The target was a DNA-binding protein inhibitor Id-2-related protein from Gammaproteobacteria.

Target sequence: MPFSTELIEELKVLALFNLDSVNSGIKAHKVAQPEVLAAISRLYAKGLISQPDGGYLTDLGIHCAEQLQSTLRILGATQS

Starting minibinder, 87 residues: SPYFEQEIEKNGKILILTIPEDGKTVILRVIKPDGTVVEKTIPVGDPELLEREVAEFLREQFPELSEESAESLIEHKLFTIRYILGL

A model of the two together, with the target as the first chain:
């Protein structure tokens, strides 16, 4: 199933990163929603972000986030 | 207790969003190139107040942005706050 709950959470975390800047970093500690922390950890394990608790997008992460934002822009102009 | 921080560089300024461990406020801070720091703490309990205060602060601190760019920044910060806090 291409839209698993886990994949969707990973996409939401990727959407947190601001691609309009050279440096866009996050750090999450004890976020109340454990599924968010787990998604951040999975993105790190996939090589998309630099630290297990956030950090910056890697080169692969930037590419992935750009594709996501382009897709969201095309599909959901009214969803913001 | 939630704790979350995000830092970006935009138009030569550093914008920092902090959500403290109590999860009842958000803190927006802008550091200008000359070292000046402006900070605003906004309570999260009233969704309309949160939206208005975030929008007002970001428009005030980034007056050089086009309307479209300002709306994008505001929407992105509101998405972030709401997602992290589960609002």
């Amino acid at each position: 199933m291409p839209f698993s709950t886990e994949l969707i959470e990973e996409l939401k975390v990727l959407a947190l990163f601001n691609l309009d800047s050279v440096n866009s970093g996050i750090k999450a500690h004890k976020v109340a929603q454990p599924e968010v922390l787990a998604a951040i950890s999975r993105l790190y394990a996939k090589g998309l972000i630099s630290q297990p608790d956030g950090g910056y997008l890697t080169d692969l992460g930037i590419h992935c986030a750009e594709q996501l934002q382009s897709t969201l822009r095309i599909l959901g102009a009214t969803q913001s | 207790s939630p704790y979350f921080e995000q830092e970006i560089e935009k138009n030569g300024k550093i914008l920092i969003l902090t959500i403290p461990e109590d999860g009842k406020t958000v803190i927006l801070r802008v550091i200008k190139p000359d070292g000046t720091v402006v900070e605003k703490t906004i309570p999260v309990g009233d969704p309309e107040l949160l939206e208005r205060e975030v929008a007002e602060f970001l428009r005030e601190q980034f007056p050089e942005l086009s309307e479209e760019s300002a709306e994008s920044l505001i929407e992105h910060k509101l998405f972030t706050i709401r997602y992290i806090l589960g609002l």

All structures and binding effects described here were computed, and it would take experiments to confirm them.

## Mutant 1

The first changes to the binder were Pro2Gly and Ile8Leu. Pro2, in a loop, rested against target Val31, while Ile8, on the first strand, touched target Asn18, Ser21 and Ser24.

The mutant ranked better than the starting design and became the reference, the design to beat. Leu8 kept the same three neighbors, and Gly2 only grazed target His29 and Lys30. These contacts offered no clear explanation for the gain.

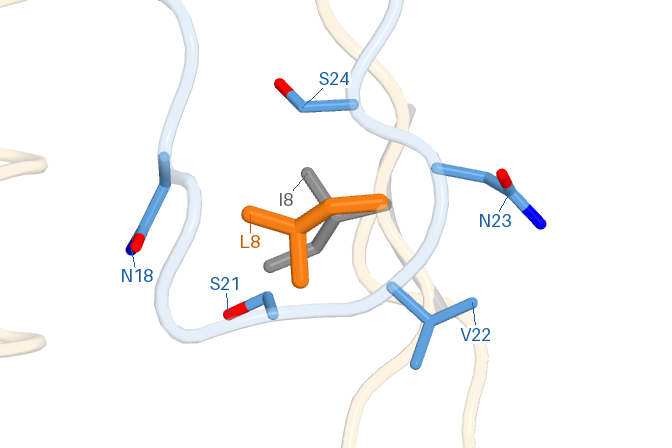
Ile8Leu beside target Asn18, Ser21 and Ser24, with the old side chain in gray, the new one in orange and target residues in blue. The close-ups each come from a single predicted structure, whose polar contacts are dashed; the description keeps to bonds found in a majority of the models.

## Mutant 2

Thr80Val and Tyr83Gln altered the binder's second helix. Thr80 lay against target Leu16. Tyr83 hydrogen-bonded to target Glu9 and Gln33 (the latter through a backbone bond) and nestled among target Glu9, Lys12, Val13, Leu16 and Val36.

The pair was predicted to be harmful. Val80 still met target Leu16, but Gln83 reached only target Lys12 and Leu16. Losing the broad ring from this largely nonpolar patch was the likelier cause.

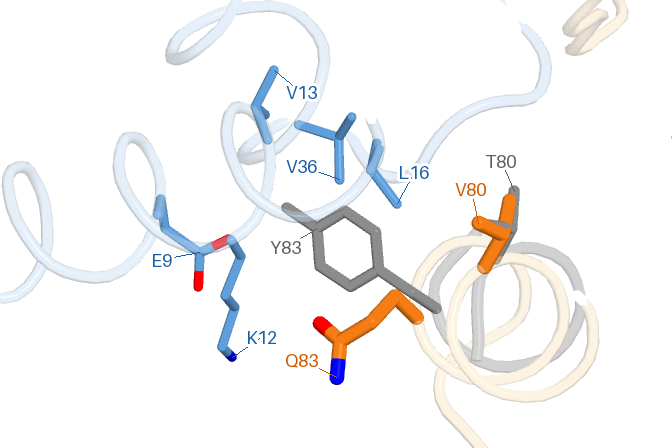
Tyr83Gln and Thr80Val with target Glu9, Lys12, Val13, Leu16 and Val36.

## Mutant 3

Next came Gly2Asp, Glu5Phe, Lys10Ala and Leu85Tyr. Glu5 paired backbone to backbone with target Lys27, and Lys10 hydrogen-bonded to the backbone of target Asp20. Gly2 and Leu85 barely reached the target.

This mutant ranked far worse. Phe5 preserved the pairing, but Ala10 had no stable contact, and binder Glu9 lost its backbone bond to target Val22. Asp2 and Tyr85 stayed peripheral. No single change could be blamed.

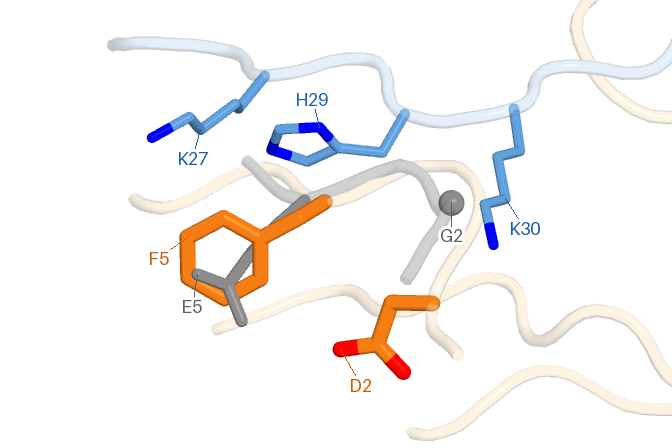
Glu5Phe and Gly2Asp near target Lys27, His29 and Lys30.

## Mutant 4

Ser72Arg and Ile84Ser both fell in the second helix. Ser72 had no lasting target contact, whereas Ile84 leaned on target Val31 and made a backbone hydrogen bond with target Gln33.

Together they were predicted to be very harmful. Arg72 gained a salt bridge to target Asp20, but Ser84 hardly touched the target, and binder Tyr83 also lost its bond to target Gln33. A loosened helix end may have outweighed the new charge pair.

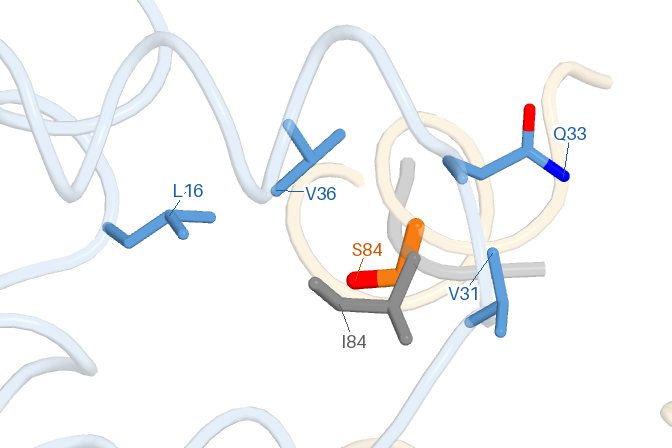
Ile84Ser with target Leu16, Val31, Gln33 and Val36.

## Mutant 5

Tyr3Thr and Tyr83Asp replaced two aromatic residues. Tyr3 paired with the backbone of target His29, and Tyr83 covered the patch around target Val13 and Leu16.

The result ranked far worse, and the binder could not be placed on the target with confidence. An aspartate would plausibly be unwelcome among nonpolar groups and near target Glu9, though Thr3 may have contributed.

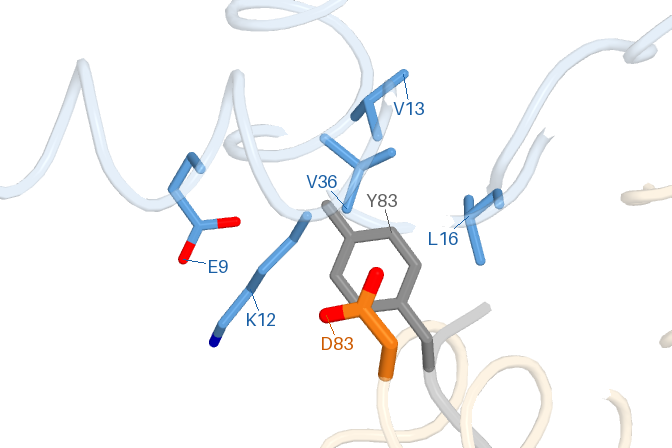
Tyr83Asp with target Glu9, Lys12, Val13, Leu16 and Val36.

## Mutant 6

On the first strand, Leu8Gln changed the residue touching target Asn18, Ser21 and Ser24, and Lys10Leu replaced the one bonded to the backbone of target Asp20.

These changes were predicted to be helpful, and both entered the reference. Gln8 kept all three neighbors, Leu10 made no steady contact, and binder Gly2 gained a backbone bond to target Lys30. Glutamine probably suited its polar surroundings, and the lysine's bond appeared dispensable.

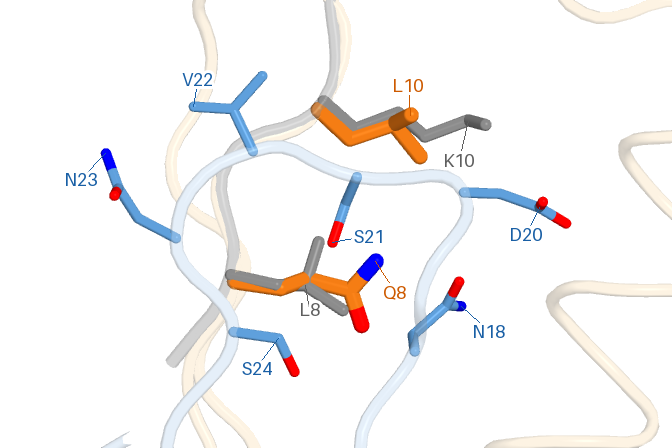
Leu8Gln and Lys10Leu near target Asn18, Asp20, Ser21 and Ser24.

## Mutant 7

Tyr3Phe was paired with His76Gln. Tyr3 now had backbone bonds to target His29 and Lys30. His76, in the second helix, hydrogen-bonded to the backbone of target Ala15 and Leu16 and touched target Asn18.

The mutant ranked worse. Phe3 kept its bond to target His29 and leaned on target Lys27, but lost the bond to target Lys30. Gln76 bonded to target Asn18 in place of the two backbone groups, possibly a poor trade.

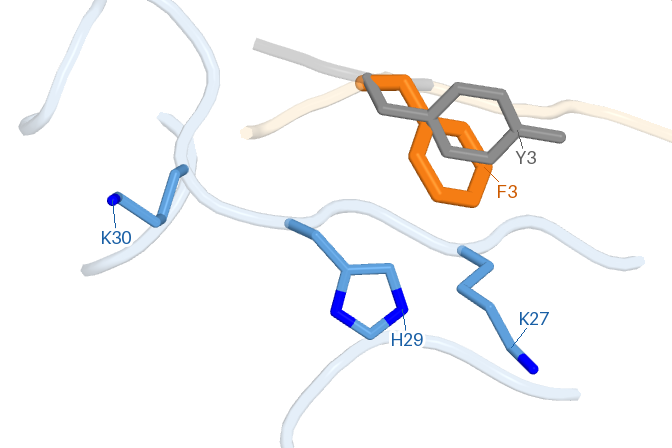
Tyr3Phe with target Lys27, His29 and Lys30.

## Mutant 8

Gln8Leu put leucine back beside target Asn18, Ser21 and Ser24, while His76Asn replaced the ring bonded to target Ala15 and Leu16.

This combination was predicted to be harmful. Leu8 touched the same residues as before, but Asn76 retained only the bond to target Ala15. Histidine seemed to span this site better than either amide, although the change at position 8 could have shared the blame.

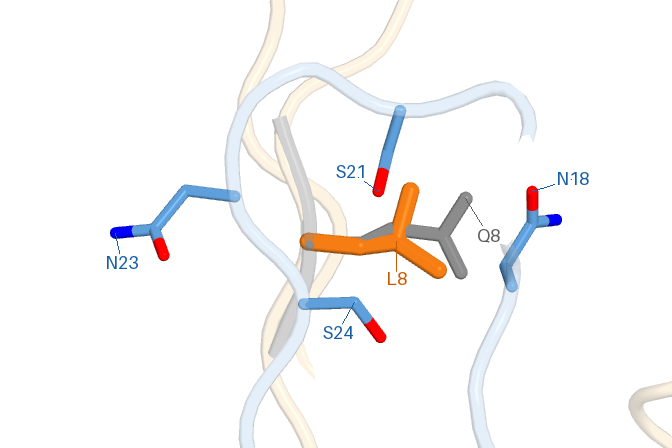
Gln8Leu with target Asn18, Ser21, Asn23 and Ser24.

## Mutant 9

Asp22Ser lay in a binder loop, and Ser69Glu, Ala70Ile and Lys77Ile in the second helix. None of the old residues touched the target consistently.

The mutant ranked better, so all four changes were kept. The new residues made no steady contacts either, but binder Gln8 gained a hydrogen bond to target Asn18 and Leu10 settled against target Ser21. The effect was presumably indirect, perhaps through the binder's own fold.

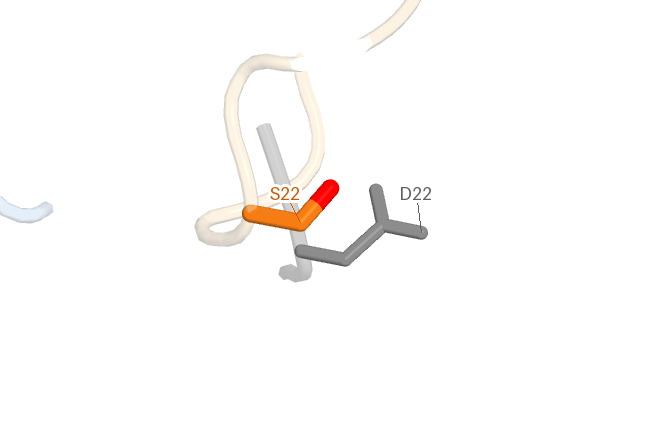
Asp22Ser, with no target residue close enough to be drawn.

## Mutant 10

Gln8Ile and Tyr83Leu put aliphatic side chains at two interface positions. Gln8 had been bonded to target Asn18, and Tyr83 to target Glu9.

They were predicted to be harmful. Ile8 merely brushed target Ser24, while Leu83 touched target Lys12 and Leu16 but missed Val13 and Val36. Both bonds were gone. Being nonpolar was apparently not enough at position 83 without tyrosine's reach.

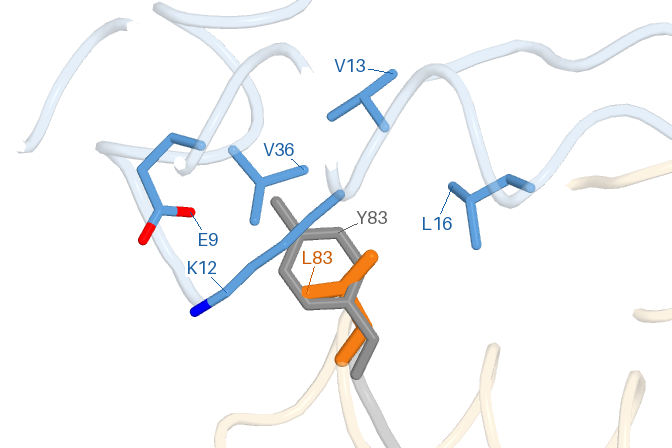
Tyr83Leu with target Glu9, Lys12, Val13, Leu16 and Val36.

## Mutant 11

Leu73Ile, Phe79Val, Tyr83Leu and Leu85Met ran along the second helix. Phe79 lay on target Ala15 and Leu16, next to the patch under Tyr83. Leu73 and Leu85 only skimmed target Asn18 and Gln33, respectively.

This one ranked far worse. Ile73 and Val79 had no stable contacts, Leu83 again covered less, and Met85 stayed marginal. Removing both rings probably left the helix with too little grip.

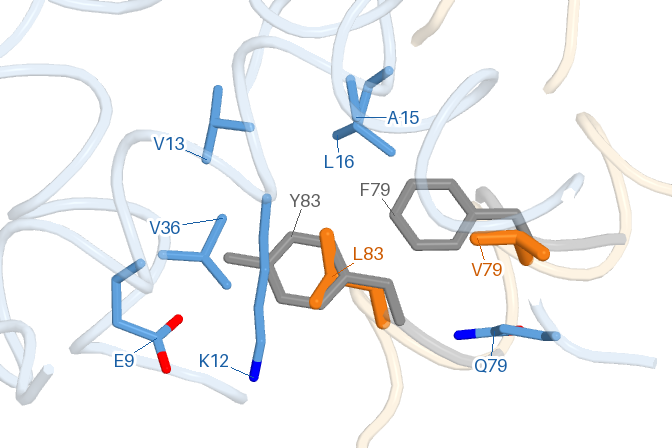
Tyr83Leu and Phe79Val with target Lys12, Val13, Ala15, Leu16 and Val36.

## Mutant 12

Leu49Glu changed a first-helix residue with no regular target contact. Phe79Tyr added a hydroxyl to the ring lying on target Ala15 and Leu16.

The mutant ranked better and took over as the reference. Tyr79 kept both contacts and added a hydrogen bond to the backbone of target Lys12. That extra bond was the likely benefit, though Glu49, still off the interface, may have helped.

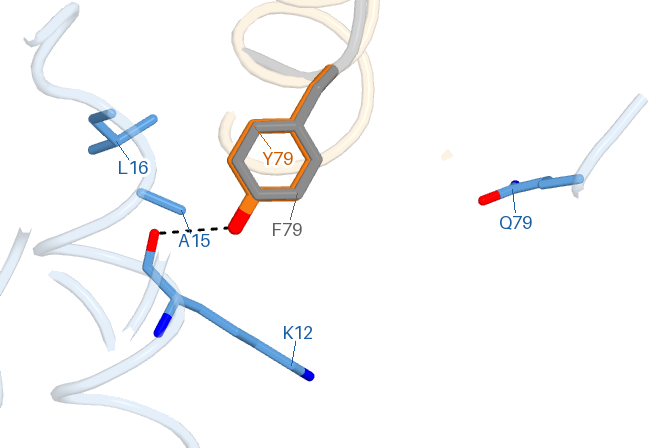
Phe79Tyr with target Lys12, Ala15, Leu16 and Gln79.

## Mutant 13

Glu9Arg reversed a charge on the binder's first strand, and Leu85Ala trimmed a residue that grazed target Gln33. Binder Glu9 made backbone bonds with target Ser21, Val22 and Asn23, plus a further hydrogen bond to Asn23.

The changes were predicted to be harmless but no improvement, and the reference stayed. Arg9 kept the backbone bonds to target Ser21 and Asn23, and Ala85 still grazed target Gln33. Position 9 seemed to work mainly through its backbone.

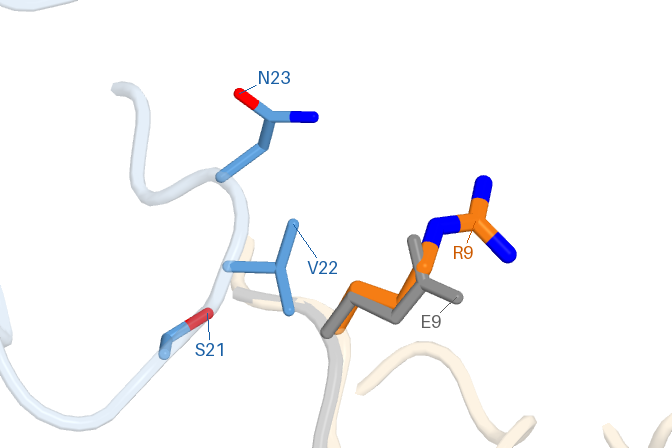
Glu9Arg with target Ser21, Val22 and Asn23.

## Mutant 14

Phe4Trp enlarged the first-strand ring that sat among target Leu16, Ile26, Ala28 and Val31. Thr80Ser took a methyl group from another residue touching target Leu16.

The mutant ranked worse. Trp4 kept all four neighbors and reached target Ile40, but Ser80 barely met target Leu16, and binder His76 lost its bond to target Ala15. The bigger ring may have nudged the helix aside, or the methyl may have been missed.

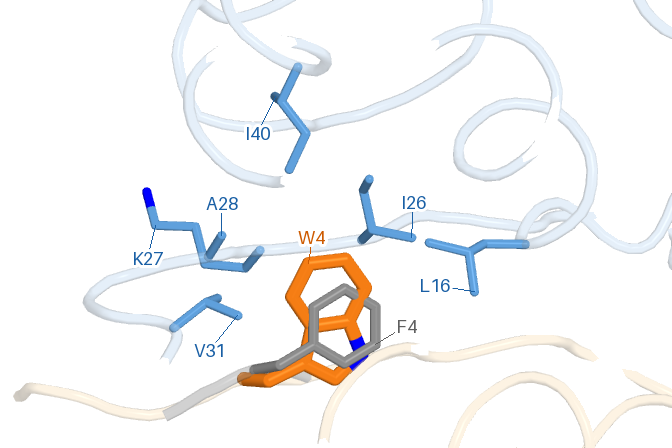
Phe4Trp with target Leu16, Ile26, Ala28, Val31 and Ile40.

## Mutant 15

Glu9Asp shortened the binder residue bonded to target Ser21, Val22 and Asn23, and Leu10Phe enlarged its neighbor, which touched target Ser21.

This mutant ranked about level with the reference and was not adopted. Asp9 kept the backbone pairing with target Val22 and Asn23, and Phe10 still met target Ser21. This end of the strand appeared tolerant of different side chains.

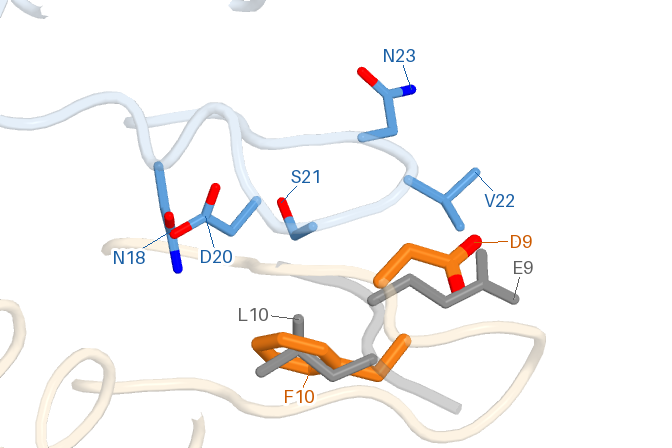
Glu9Asp and Leu10Phe near target Ser21, Val22 and Asn23.

## Mutant 16

Phe4Leu, Gln8Ile, Glu9Arg and Tyr79Phe came together. Phe4 filled the hollow by target Leu16 and Ile26, while binder Gln8, Glu9 and Tyr79 hydrogen-bonded to target Asn18, Ser21 to Asn23, and Lys12, respectively.

The set was predicted to be very harmful. Leu4 and Ile8 made only glancing contacts, Arg9 lost the backbone bonds, and Phe79 could not bond to target Lys12. Since Arg9 had been tolerated before, the other changes probably unseated the strand.

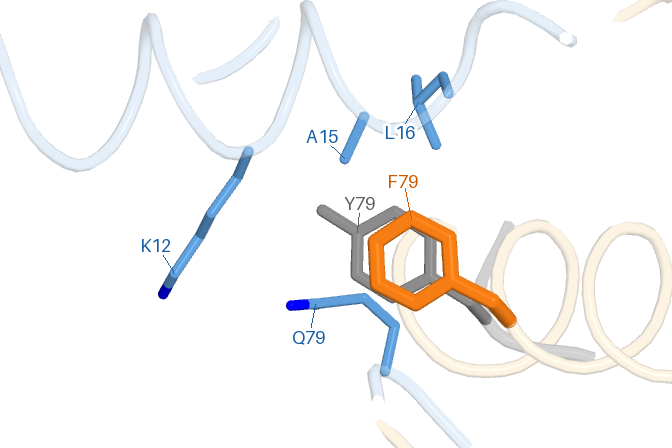
Tyr79Phe with target Lys12, Ala15, Leu16 and Gln79.

## Mutant 17

Phe4Ser removed the ring from that same hollow, and Tyr83Phe removed the hydroxyl that could bond to target Glu9.

The mutant ranked far worse. Ser4 bonded to the backbone of target His29 but gave up all the nonpolar packing. Phe83 kept tyrosine's packing without its hydrogen bonds. The emptied hollow was probably the larger loss, although the changes were not tested apart.

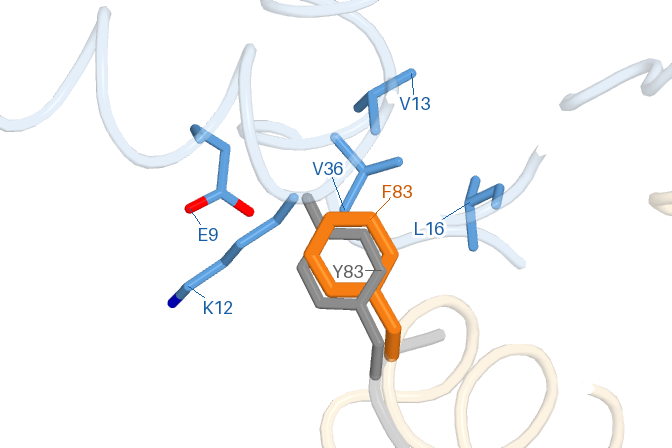
Tyr83Phe with target Glu9, Lys12, Val13, Leu16 and Val36.

## Mutant 18

Glu9His, in the binder's strand pairing, accompanied His76Ser, Tyr83Ser and Ile84Asn. His76 bonded to target Ala15 and Leu16, Tyr83 covered the nonpolar patch, and Ile84 made a backbone bond with target Gln33.

These changes were predicted to be very harmful. His9 kept backbone bonds to target Ser21 and Val22, but Ser76 lost steady contact, and Ser83 and Asn84 only skimmed the surface. The small polar residues seemed unable to anchor the helix.

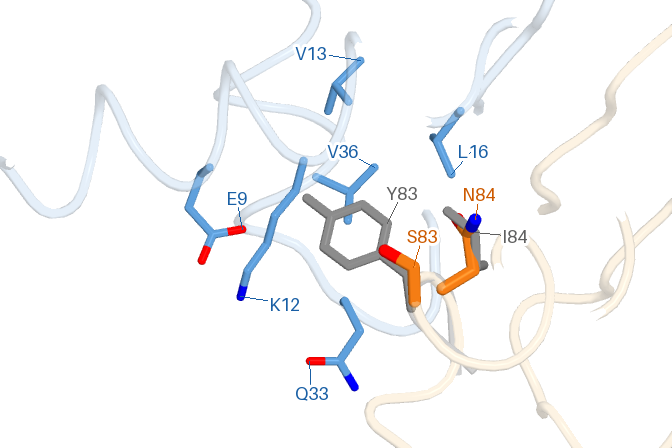
Tyr83Ser and Ile84Asn with target Glu9, Lys12, Val13, Leu16, Gln33 and Val36.

## The final design

Mutant 12 was the best overall, ranking far better than the start with a confidently predicted interface. It carried Pro2Gly, Ile8Gln, Lys10Leu, Asp22Ser, Leu49Glu, Ser69Glu, Ala70Ile, Lys77Ile and Phe79Tyr.

Final sequence: SGYFEQEQELNGKILILTIPESGKTVILRVIKPDGTVVEKTIPVGDPEELEREVAEFLREQFPELSEEEIESLIEHILYTIRYILGL

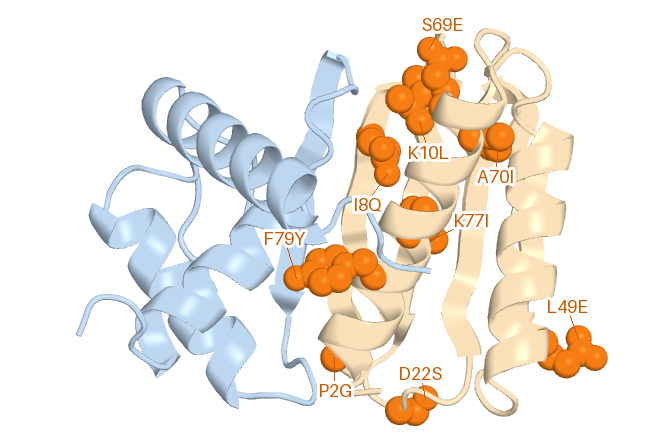
The final complex, with the target in pale blue, the binder in pale orange and side chains that differ from the start as orange spheres.

The predictions favor a binder that pairs a strand with the target's strand and lays a helix across target Leu16. On the binder's strand, positions 3, 5, 7 and 9 supply backbone bonds, with some freedom of side chain at 9. Position 4 appears to want phenylalanine for the nonpolar hollow, and position 8 a polar glutamine beside target Asn18.

On the helix, the predictions favor residues that both pack and hydrogen-bond: His76 and Tyr79 against the target's backbone, and Tyr83 reaching across target Val13, Leu16 and Val36 to target Glu9. Thr80 and Ile84 look worth keeping beside them.

Every mutant that replaced Phe4, His76, Tyr83 or Ile84 ranked worse, though always alongside other changes. The predictions argue most strongly against small or charged replacements for the aromatic anchors, and against giving up nonpolar packing for a lone salt bridge or hydrogen bond.